# A helical minibinder against a dihydrodipicolinate reductase N-terminal domain-containing protein

The starting design is an 88-residue, three-helix minibinder set against a dihydrodipicolinate reductase N-terminal domain-containing protein.

Target sequence: MVGFNRTKVIQWATGSMGRTSMRMVLDHDEMDLVGALVYSDRKAGLDLGEIAKRPETGIKTTRSKADIMAVEADVVIHMPRITLPYEAMVPDVIALLESGKNVISTAGFHWPEAQGEAYANALKEAAIKGGATLAGVGVNPGLVAERLIMSAAAMSVDINEISLFETVDASAMTSGAFVFDLMGLGSDPAKVDIRKGPLAELYSALFSEIFYYCAHHFGSKIAKITPDHKLTLAPKDIHLIPGVIKKGSVAATEWFWTARLENGTDIVLSIIWTADTALHESDKQGHWMLKIKGRPNITMTLDISEPDPDKPPSRALTDAVCAVAINAVPDVIAAPPGLFAFAPIGLGKVKS

Starting design: GDDAEESMESVLPLMRFLKAVLKDFKKHGVQEIEARFFPPLMRLLAKRYSKLKKKGGGDSKEVKELRKEIIKLFEAFNELSEEADEKE

Here is the predicted structure of the unmutated complex.
């Protein structure tokens, strides 16, 4: 009976995103925040309301994972920080699932099958053992391709390509190491190949779960993934906080990954890293351009904006990620034990 | 071989990059657009270190010293994030 019992929620980690999630839970008229794991001594033993800047709850934070496992709860909102050893997150999720708690994570797990059969089966077995469900959620990965593009596909037939382009505005950045060294802005276009840097490896890993999700729902398999890039040159000198991008040097780096499916459909994921958004189709930070080539063609844009002019614009994306996690709670709790991902709405038949 | 050489060559430059960024953040503060990329970059560093540790046997002086430097780096980034969060 939905709505008769309040949902008991644990927050795992209390950084900026975690505290935002805690506020959403505390403000939710059908949820109770019943525990929180913290990583620092300064935050341990504080009232949940104190950390979240909400009224006192009478419940304290803890650094003890064992204490969290002992708390009776329906779901854990899992937003961990990166530590060494790198592998520690997976045992934590397994332990939470085996303790009978559903887990909603923003740190991964969007499509565990993409990481291999043994990996996915270990998580699934833990979930079944505990009678619990694991879901990886977020905006990208998690929603924009998997739910928005793939659901819009219901309006089209003979689809031969879907694509997602994200624009990242570097013009406000203060780190020269980030802008000039990592992203390659200001470089000689004849000498730079961004496909060989650490960001290429990072983006390839991030996009793989999206590709496998989409291939699965198109009823096909990935035949090949091809990385590519495009450089946009500065039409004039561009003055940034860390320095100047000279006319004719690189003003934007655009990263492409194309997954060719065995049925001939392409999935294209792209990120544009730019010193000047006006050089591109998307002229806003966080703007996504979503395209389907089929009958008919479909173009969608997604703009996520901060409604409060006194808050940083980037708060909007934090709120969106947390909202996706909180709003997933009823669906995850209702799902059968195991691995859960939202399916596209009304996906039409695709060629095999 | 090639995997061992790749692991060392991929760890040290990424550490130097993250140290340079940390220096910039201490000087200018953390911008949220910049901060969104640090968890995945730190995760990449941790993966590369784990690969190197397997090749180095885990007990070599160089690998143990590198581990200490990575932990210090992660702690510094976490501290800056928590200090910024507490001011908000």
């Amino acid at each position: 009976m939905v709505g008769f019992n309040r949902t008991k929620v644990i927050q795992w980690a209390t950084g900026s995103m975690g505290r935002t999630s805690m506020r959403m839970v505390l403000d939710h008229d059908e949820m109770d925040l019943v525990g929180a794991l913290v990583y620092s001594d300064r935050k341990a033993g504080l009232d949940l309301g104190e950390i979240a800047k909400r009224p006192e709850t009478g419940i304290k934070t803890t650094r003890s994972k064992a204490d969290i496992m002992a708390v009776e709860a329906d779901v854990v909102i899992h937003m961990p920080r990166i530590t060494l050893p790198y592998e520690a997150m997976v045992p934590d999720v397994i332990a939470l699932l085996e303790s009978g708690k559903n887990v909603i994570s923003t740190a991964g797990f969007h499509w565990p099958e993409a990481q291999g059969e043994a990996y996915a089966n270990a998580l699934k077995e833990a979930a079944i053992k505990g009678g619990a469900t694991l879901a990886g959620v977020g905006v990208n990965p998690g929603l924009v391709a998997e739910r928005l593009i793939m659901s819009a596909a219901a309006m089209s037939v003979d689809i031969n390509e879907i694509s997602l382009f994200e624009t990242v505005d570097a013009s406000a950045m203060t780190s020269g190491a980030f802008v000039f060294d990592l992203m390659g802005l200001g470089s000689d276009p004849a000498k730079v190949d961004i496909r060989k840097g650490p960001l290429a490896e990072l983006y390839s890993a991030l996009f793989s779960e999206i590709f496998y999700y989409c291939a699965h729902h198109f009823g096909s398999k990935i035949a090949k993934i091809t990385p590519d890039h495009k450089l946009t040159l500065a039409p004039k000198d561009i003055h940034l906080i860390p320095g100047v991008i000279k006319k004719g040097s690189v003003a934007a780096t655009e990263w492409f990954w194309t997954a060719r499916l065995e049925n001939g459909t392409d999935i294209v994921l792209s990120i544009i890293w730019t010193a000047d958004t006006a050089l591109h189709e998307s002229d806003k930070q966080g703007h996504w351009m979503l395209k389907i080539k089929g009958r008919p063609n479909i173009t969608m844009t997604l703009d996520i904006s901060e409604p409060d002019p006194d808050k940083p614009p980037s708060r909007a994306l934090t709120d969106a990620v947390c909202a996706v996690a909180i709003n997933a709670v009823p669906d995850v709790i209702a799902a059968p034990p195991g691995l859960f991902a939202f399916a596209p709405i009304g996906l039409g038949k695709v060629k095999s | 071989g090639d995997d061992a050489e790749e692991s060392m060559e991929s760890v040290l430059p990424l550490m130097r990059f993250l140290k340079a960024v940390l220096k910039d953040f201490k000087k200018h503060g953390v911008q949220e657009i910049e901060a969104r990329f640090f968890p995945p970059l730190m995760r990449l560093l941790a993966k590369r270190y784990s690969k190197l540790k397997k090749k180095g046997g885990g007990d070599s002086k160089e690998v143990k010293e590198l581990r200490k430097e990575i932990i210090k780096l992660f702690e510094a980034f976490n501290e800056l994030s928590e200090e910024a969060d507490e001011k908000e």

Helix 1 of the binder lies along target residues 174–182. Helix 2 runs past a hydrophobic patch around target Phe178, Leu202 and Trp273 and on to target Tyr86, while helix 3 reaches target Arg19 and Lys43. All structures and outcomes here are computed predictions, and none has been measured.

Each trial mutates the template, meaning the best design so far. Residues belong to the binder unless marked as the target's.

## Helix 1 and the hydrophobic patch

Trial 1 is F17L+V21M. Phe17 rests against target Ala177, Phe178 and Leu182, while Val21 only grazes target Ser175, Ala177 and Phe178. The pair is predicted to strengthen binding greatly and becomes the template. Leu17 keeps target Ala177 and Leu182, and Met21 takes up target Ala177 and Phe178. A smaller residue beside a longer, flexible one probably fits this nonpolar surface more closely, though neither mutation is tested alone.

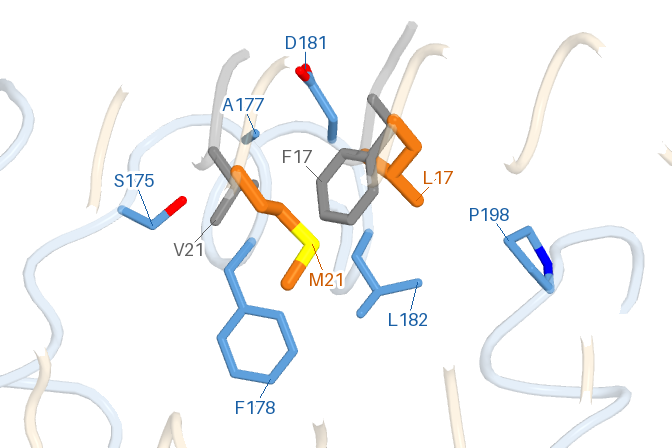
F17L+V21M near target Ala177, Phe178 and Leu182, with old side chains gray, new ones orange and target residues blue. The close-ups each come from a single predicted structure, whose polar contacts are dashed; the discussion ignores those that don't recur across predictions.

In trial 2, L41F+E86Y replaces Leu41, which touches target Leu182, and Glu86, which forms a salt bridge with target Arg42. The design ranks lower. Phe41 meets target Phe178, Leu182, Leu199 and Leu202, and Tyr86 gives up the bridge to skim target Lys53. The added contacts do not explain the decline, although the ring may crowd the patch.

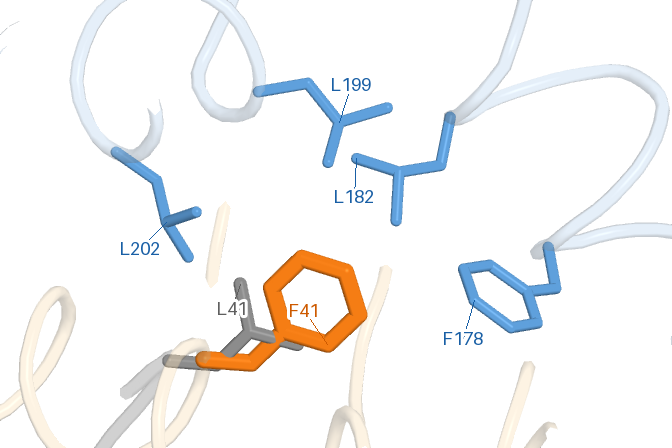
L41F among target Phe178, Leu182, Leu199 and Leu202.

Trial 3, L14R+F25L, changes both ends of helix 1's contact face: Leu14 against target Pro198 and Phe25 against target Ser175. The predicted effect is strongly negative. Neither new residue holds a contact, the binder shifts, and Leu17 and Met21 both leave target Ala177. A charge at one end and a smaller side chain at the other may unseat the helix.

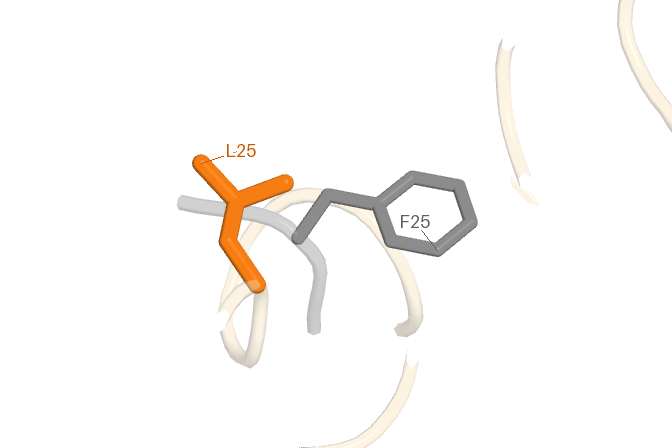
F25L with the old binder laid onto the new pose, where no target residue is close enough to draw.

## Helix 2 and the binder's tail

Trial 4 makes P39A+R43Y. Pro39 only brushes target Ile82, and Arg43 lies against target Ile82 and Tyr86. This design ranks higher and is the new template. Ala39 stays marginal, Tyr43 sits against target Tyr86, and Ile33 gains target Trp273. Aromatic packing may help, as may removing a proline, which cannot donate a helical hydrogen bond.

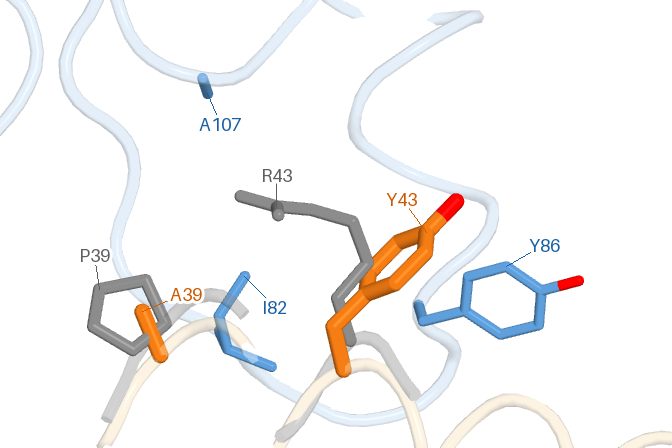
P39A+R43Y beside target Ile82 and Tyr86.

Trial 5, E86A+E88Y, alters Glu86, the partner of target Arg42, and Glu88, which has no stable contact. The rank is essentially unchanged, so the template stays. Ala86 makes a backbone hydrogen bond to target Lys53 and Tyr88 reaches target Pro312, while Ile33 loses target Trp273. The Glu86 bridge appears dispensable, which casts suspicion on Phe41 in trial 2.

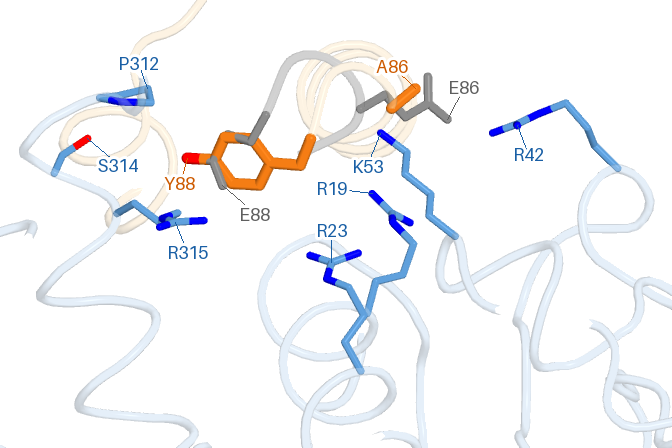
E86A+E88Y near target Arg42, Lys53 and Pro312.

In trial 6 the mutations are E32K+P40L. Glu32 touches target Ser314 and hydrogen-bonds to target Thr318, and Pro40 leans on target Leu202. The predicted effect is neutral. Lys32 keeps target Ser314 and hydrogen-bonds to target Ser16 instead, while Leu40 keeps target Leu202. Similar contacts replace the old ones, which may be why even a charge reversal is tolerated.

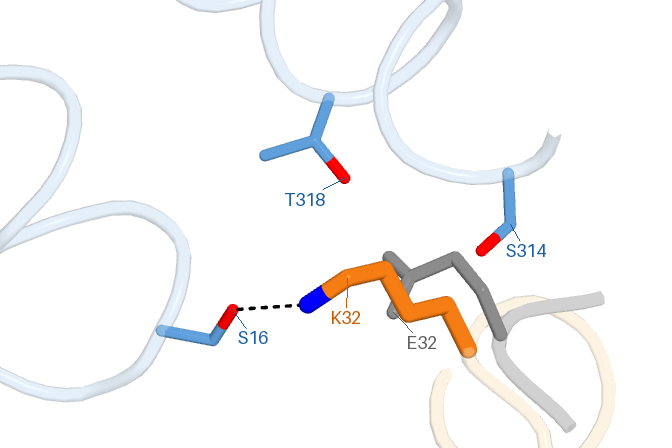
E32K with target Ser16, Ser314 and Thr318.

Trial 7 is E34Q+Y49M, where Glu34 lies against target Met173 and Phe178, and Tyr49 against target Leu84. It ranks about level with the template. Gln34 retains both neighbors and hydrogen-bonds to the backbone of target Ser175, while Met49 has no lasting contact. Shape and hydrogen bonding probably matter more than charge at position 34.

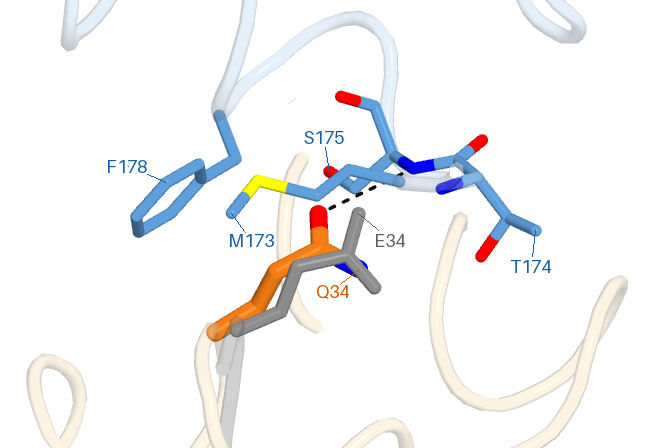
E34Q beside target Met173, Ser175 and Phe178.

Trial 8, E32S+K47N, shortens Glu32, next to target Ser314 and Thr318, and Lys47, which grazes target Tyr86. The pair is expected to reduce affinity. Ser32 keeps target Ser314 but loses the hydrogen bond, and Asn47 remains peripheral. Unlike lysine, serine may be too short to find another partner. Both new residues also favor helices less than the old ones.

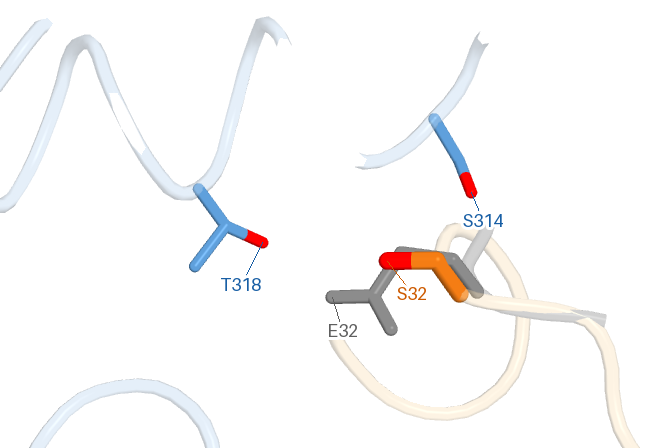
E32S near target Ser314 and Thr318.

## The rim of the interface

Trial 9 combines L14F+E82S. Leu14 contacts target Pro198, and Glu82 forms a salt bridge with target Lys43. The result ranks lower. Phe14 still meets target Pro198, but Ser82 hardly reaches target Lys43, and Leu17 loses target Ala177. Either the missing charge pair or the extra bulk on helix 1 could be responsible.

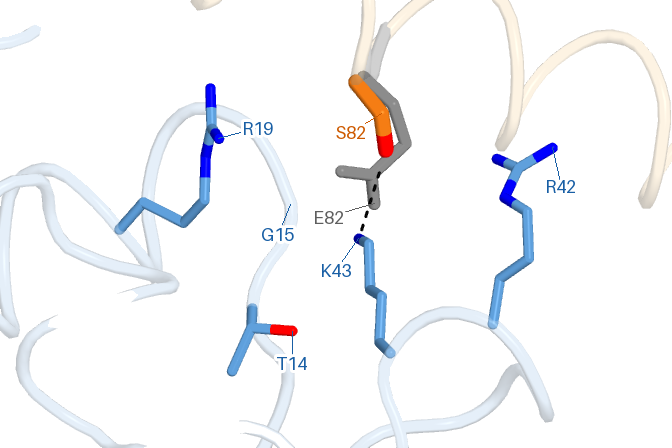
E82S near target Arg19, Arg42 and Lys43.

In trial 10, L44V+E86K changes Leu44, against target Pro198 and Glu201, and Glu86, paired with target Arg42. Predicted binding holds steady. Val44 keeps its neighbors and adds target Leu202, while Lys86 only brushes target Lys53. A smaller hydrophobic residue seems adequate at 44, and the Glu86 bridge again looks expendable.

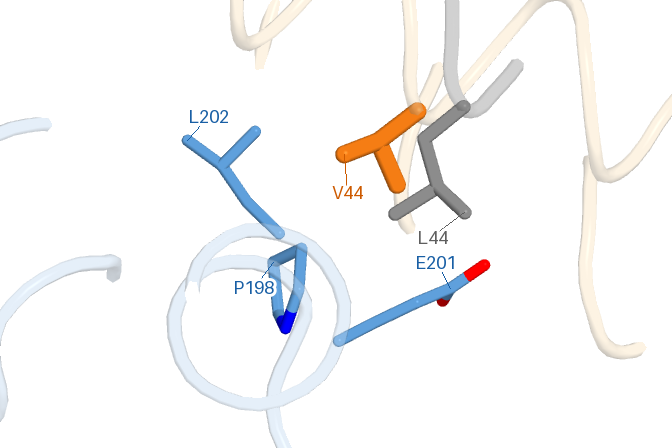
L44V against target Pro198, Glu201 and Leu202.

Trial 11 is S50D+E88Q. Ser50 hydrogen-bonds to target Glu87, whereas Glu88 has no settled partner. The rank barely moves. Asp50 loses that bond and skims target Tyr86, and Gln88 lightly meets target Pro312. These edge contacts probably contribute little.

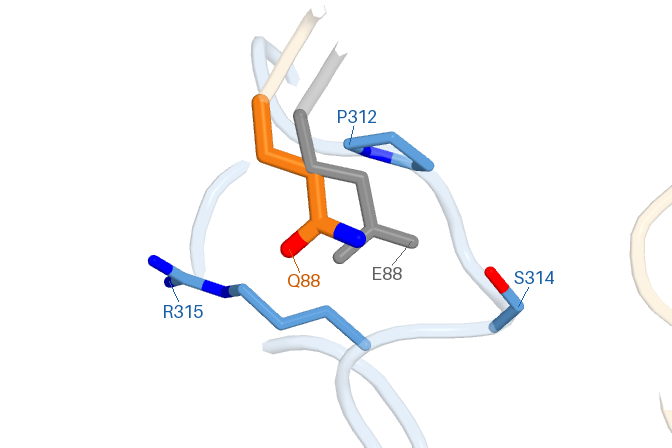
E88Q near target Pro312, Ser314 and Arg315.

Trial 12, A20L+A46R, enlarges Ala20, just within reach of target Ala177, and Ala46, which sits against target Tyr86. It is predicted to weaken binding. Leu20 only grazes target Ala177 and Asp181. Arg46 trades target Tyr86 for a salt bridge with target Glu87, and Phe74 loses target Ile82. The bridge may not repay the lost nonpolar packing.

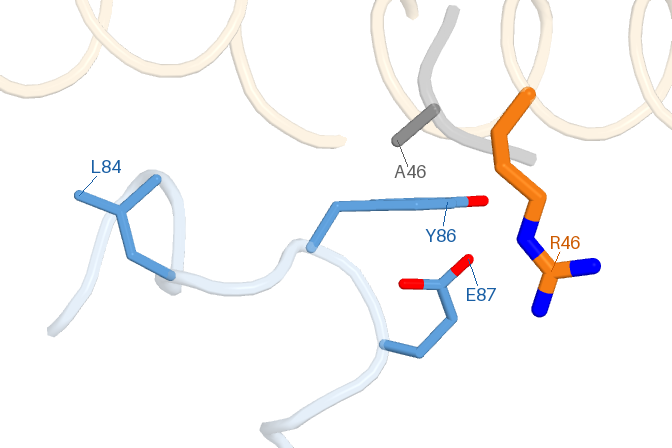
A46R beside target Leu84, Tyr86 and Glu87.

In trial 13, A39Y+K47L replaces residues in light contact with target Ile82 and Tyr86, respectively. The predicted effect is negative. Tyr39 reaches target Arg81, Leu47 holds no contact, and Ala46 comes away from target Tyr86. The bulky ring may displace the helix, but Lys47 is also removed in trial 8, so it could matter more than its slight contact suggests.

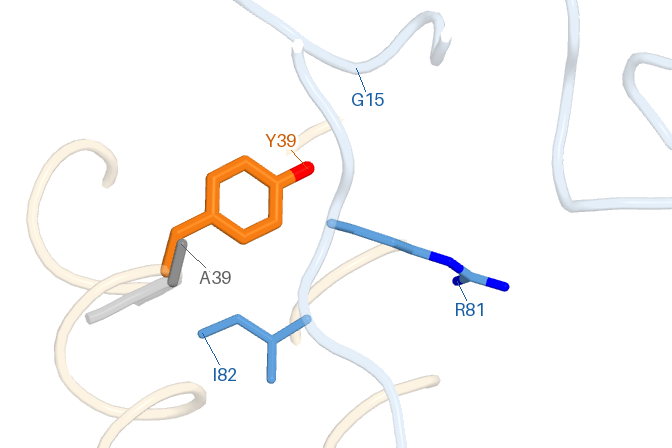
A39Y near target Arg81 and Ile82.

## The hydrophobic patch and the basic cluster

Trial 14 makes Q31V+F37W. Gln31 brushes target Ala172 and Met173, and Phe37 sits among target Phe178, Met183, Leu199, Leu202, Tyr203 and Trp273. The pair is expected to enhance affinity and is carried forward. Val31 settles against target Met173, Trp37 keeps the same neighbors except target Met183, and Leu41 and Leu44 gain target Leu202. The larger ring plausibly fills the pocket better, though the nonpolar valine may contribute too.

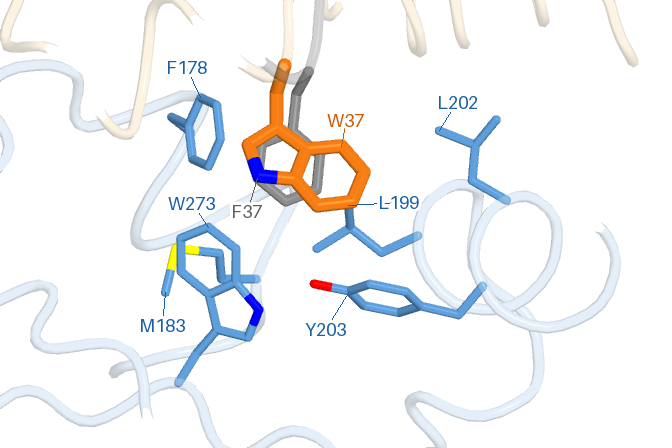
F37W among target Phe178, Leu199, Leu202, Tyr203 and Trp273.

Trial 15, N78D+E82D, alters Asn78, against target Arg81, and Glu82, bridged to target Arg19 and Lys43. It ranks far lower. Asp78 forms salt bridges with target Lys43 and Arg81, and Asp82 with target Arg19, Arg42 and Lys43. Elsewhere, Phe25 loses target Ser175, Gly29 loses target Thr174, and Trp37 loses target Leu199. The short aspartates may draw the binder toward the basic cluster at the expense of those contacts.

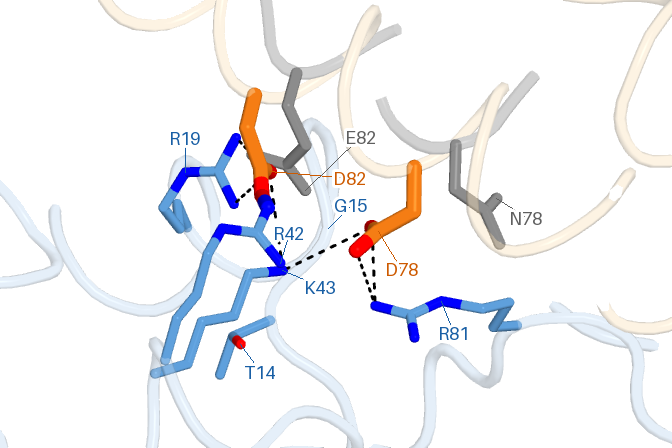
N78D+E82D facing target Arg19, Arg42, Lys43 and Arg81.

Trial 16 is P40L+Y43K, with Pro40 on target Leu202 and Tyr43 on target Ile82 and Tyr86. The predicted effect is negative. Leu40 adds target Leu206, but Lys43 leaves both of the tyrosine's partners and only skims target Ala107. Lys54 also loses its bridge to target Glu87. Since P40L is tolerated in trial 6, removing the aromatic ring is the likelier cause.

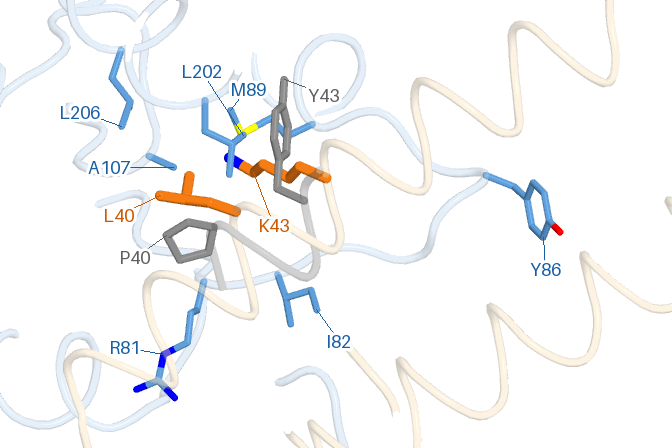
P40L+Y43K near target Ile82, Tyr86, Ala107, Leu202 and Leu206.

## What the target wants

The best design is that of trial 14, carrying F17L+V21M+Q31V+P39A+F37W+R43Y. It ranks far higher than the start, and its interface is predicted with confidence.

Final design: GDDAEESMESVLPLMRLLKAMLKDFKKHGVVEIEARWFAPLMYLLAKRYSKLKKKGGGDSKEVKELRKEIIKLFEAFNELSEEADEKE

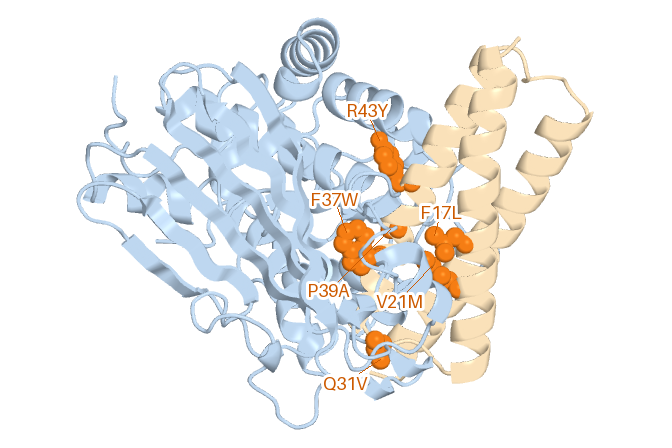
The final complex, with the target pale blue, the binder pale orange and side chains that differ from the start as orange spheres.

The predictions favor a well-fitted nonpolar center. Leu17 and Met21 cover target Ala177, Phe178 and Leu182, with Leu14 and Phe25 on either side. Trp37 occupies the aromatic pocket, backed by aliphatic residues at 41 and 44, while Val31 and Ile33 meet target Met173. Near target Ile82 and Tyr86, the preferred pattern is an aromatic residue at 43, small ones at 39 and 46, and lysine at 47.

Among polar positions, the predictions favor glutamate or glutamine at 34 for the target backbone near Ser175, a long side chain at 32, and Asn78 with Glu82 at the basic cluster. Positions 40, 49, 50, 86 and 88 appear tolerant.

Because mutations come in pairs, the cautions for single positions are inferences. The predictions argue against charge at 14 with a smaller residue at 25, extra bulk at 39, 41 or 46, lysine at 43, and paired aspartates at 78 and 82. Above all, they disfavor adding salt bridges at the rim when nonpolar packing is lost in exchange.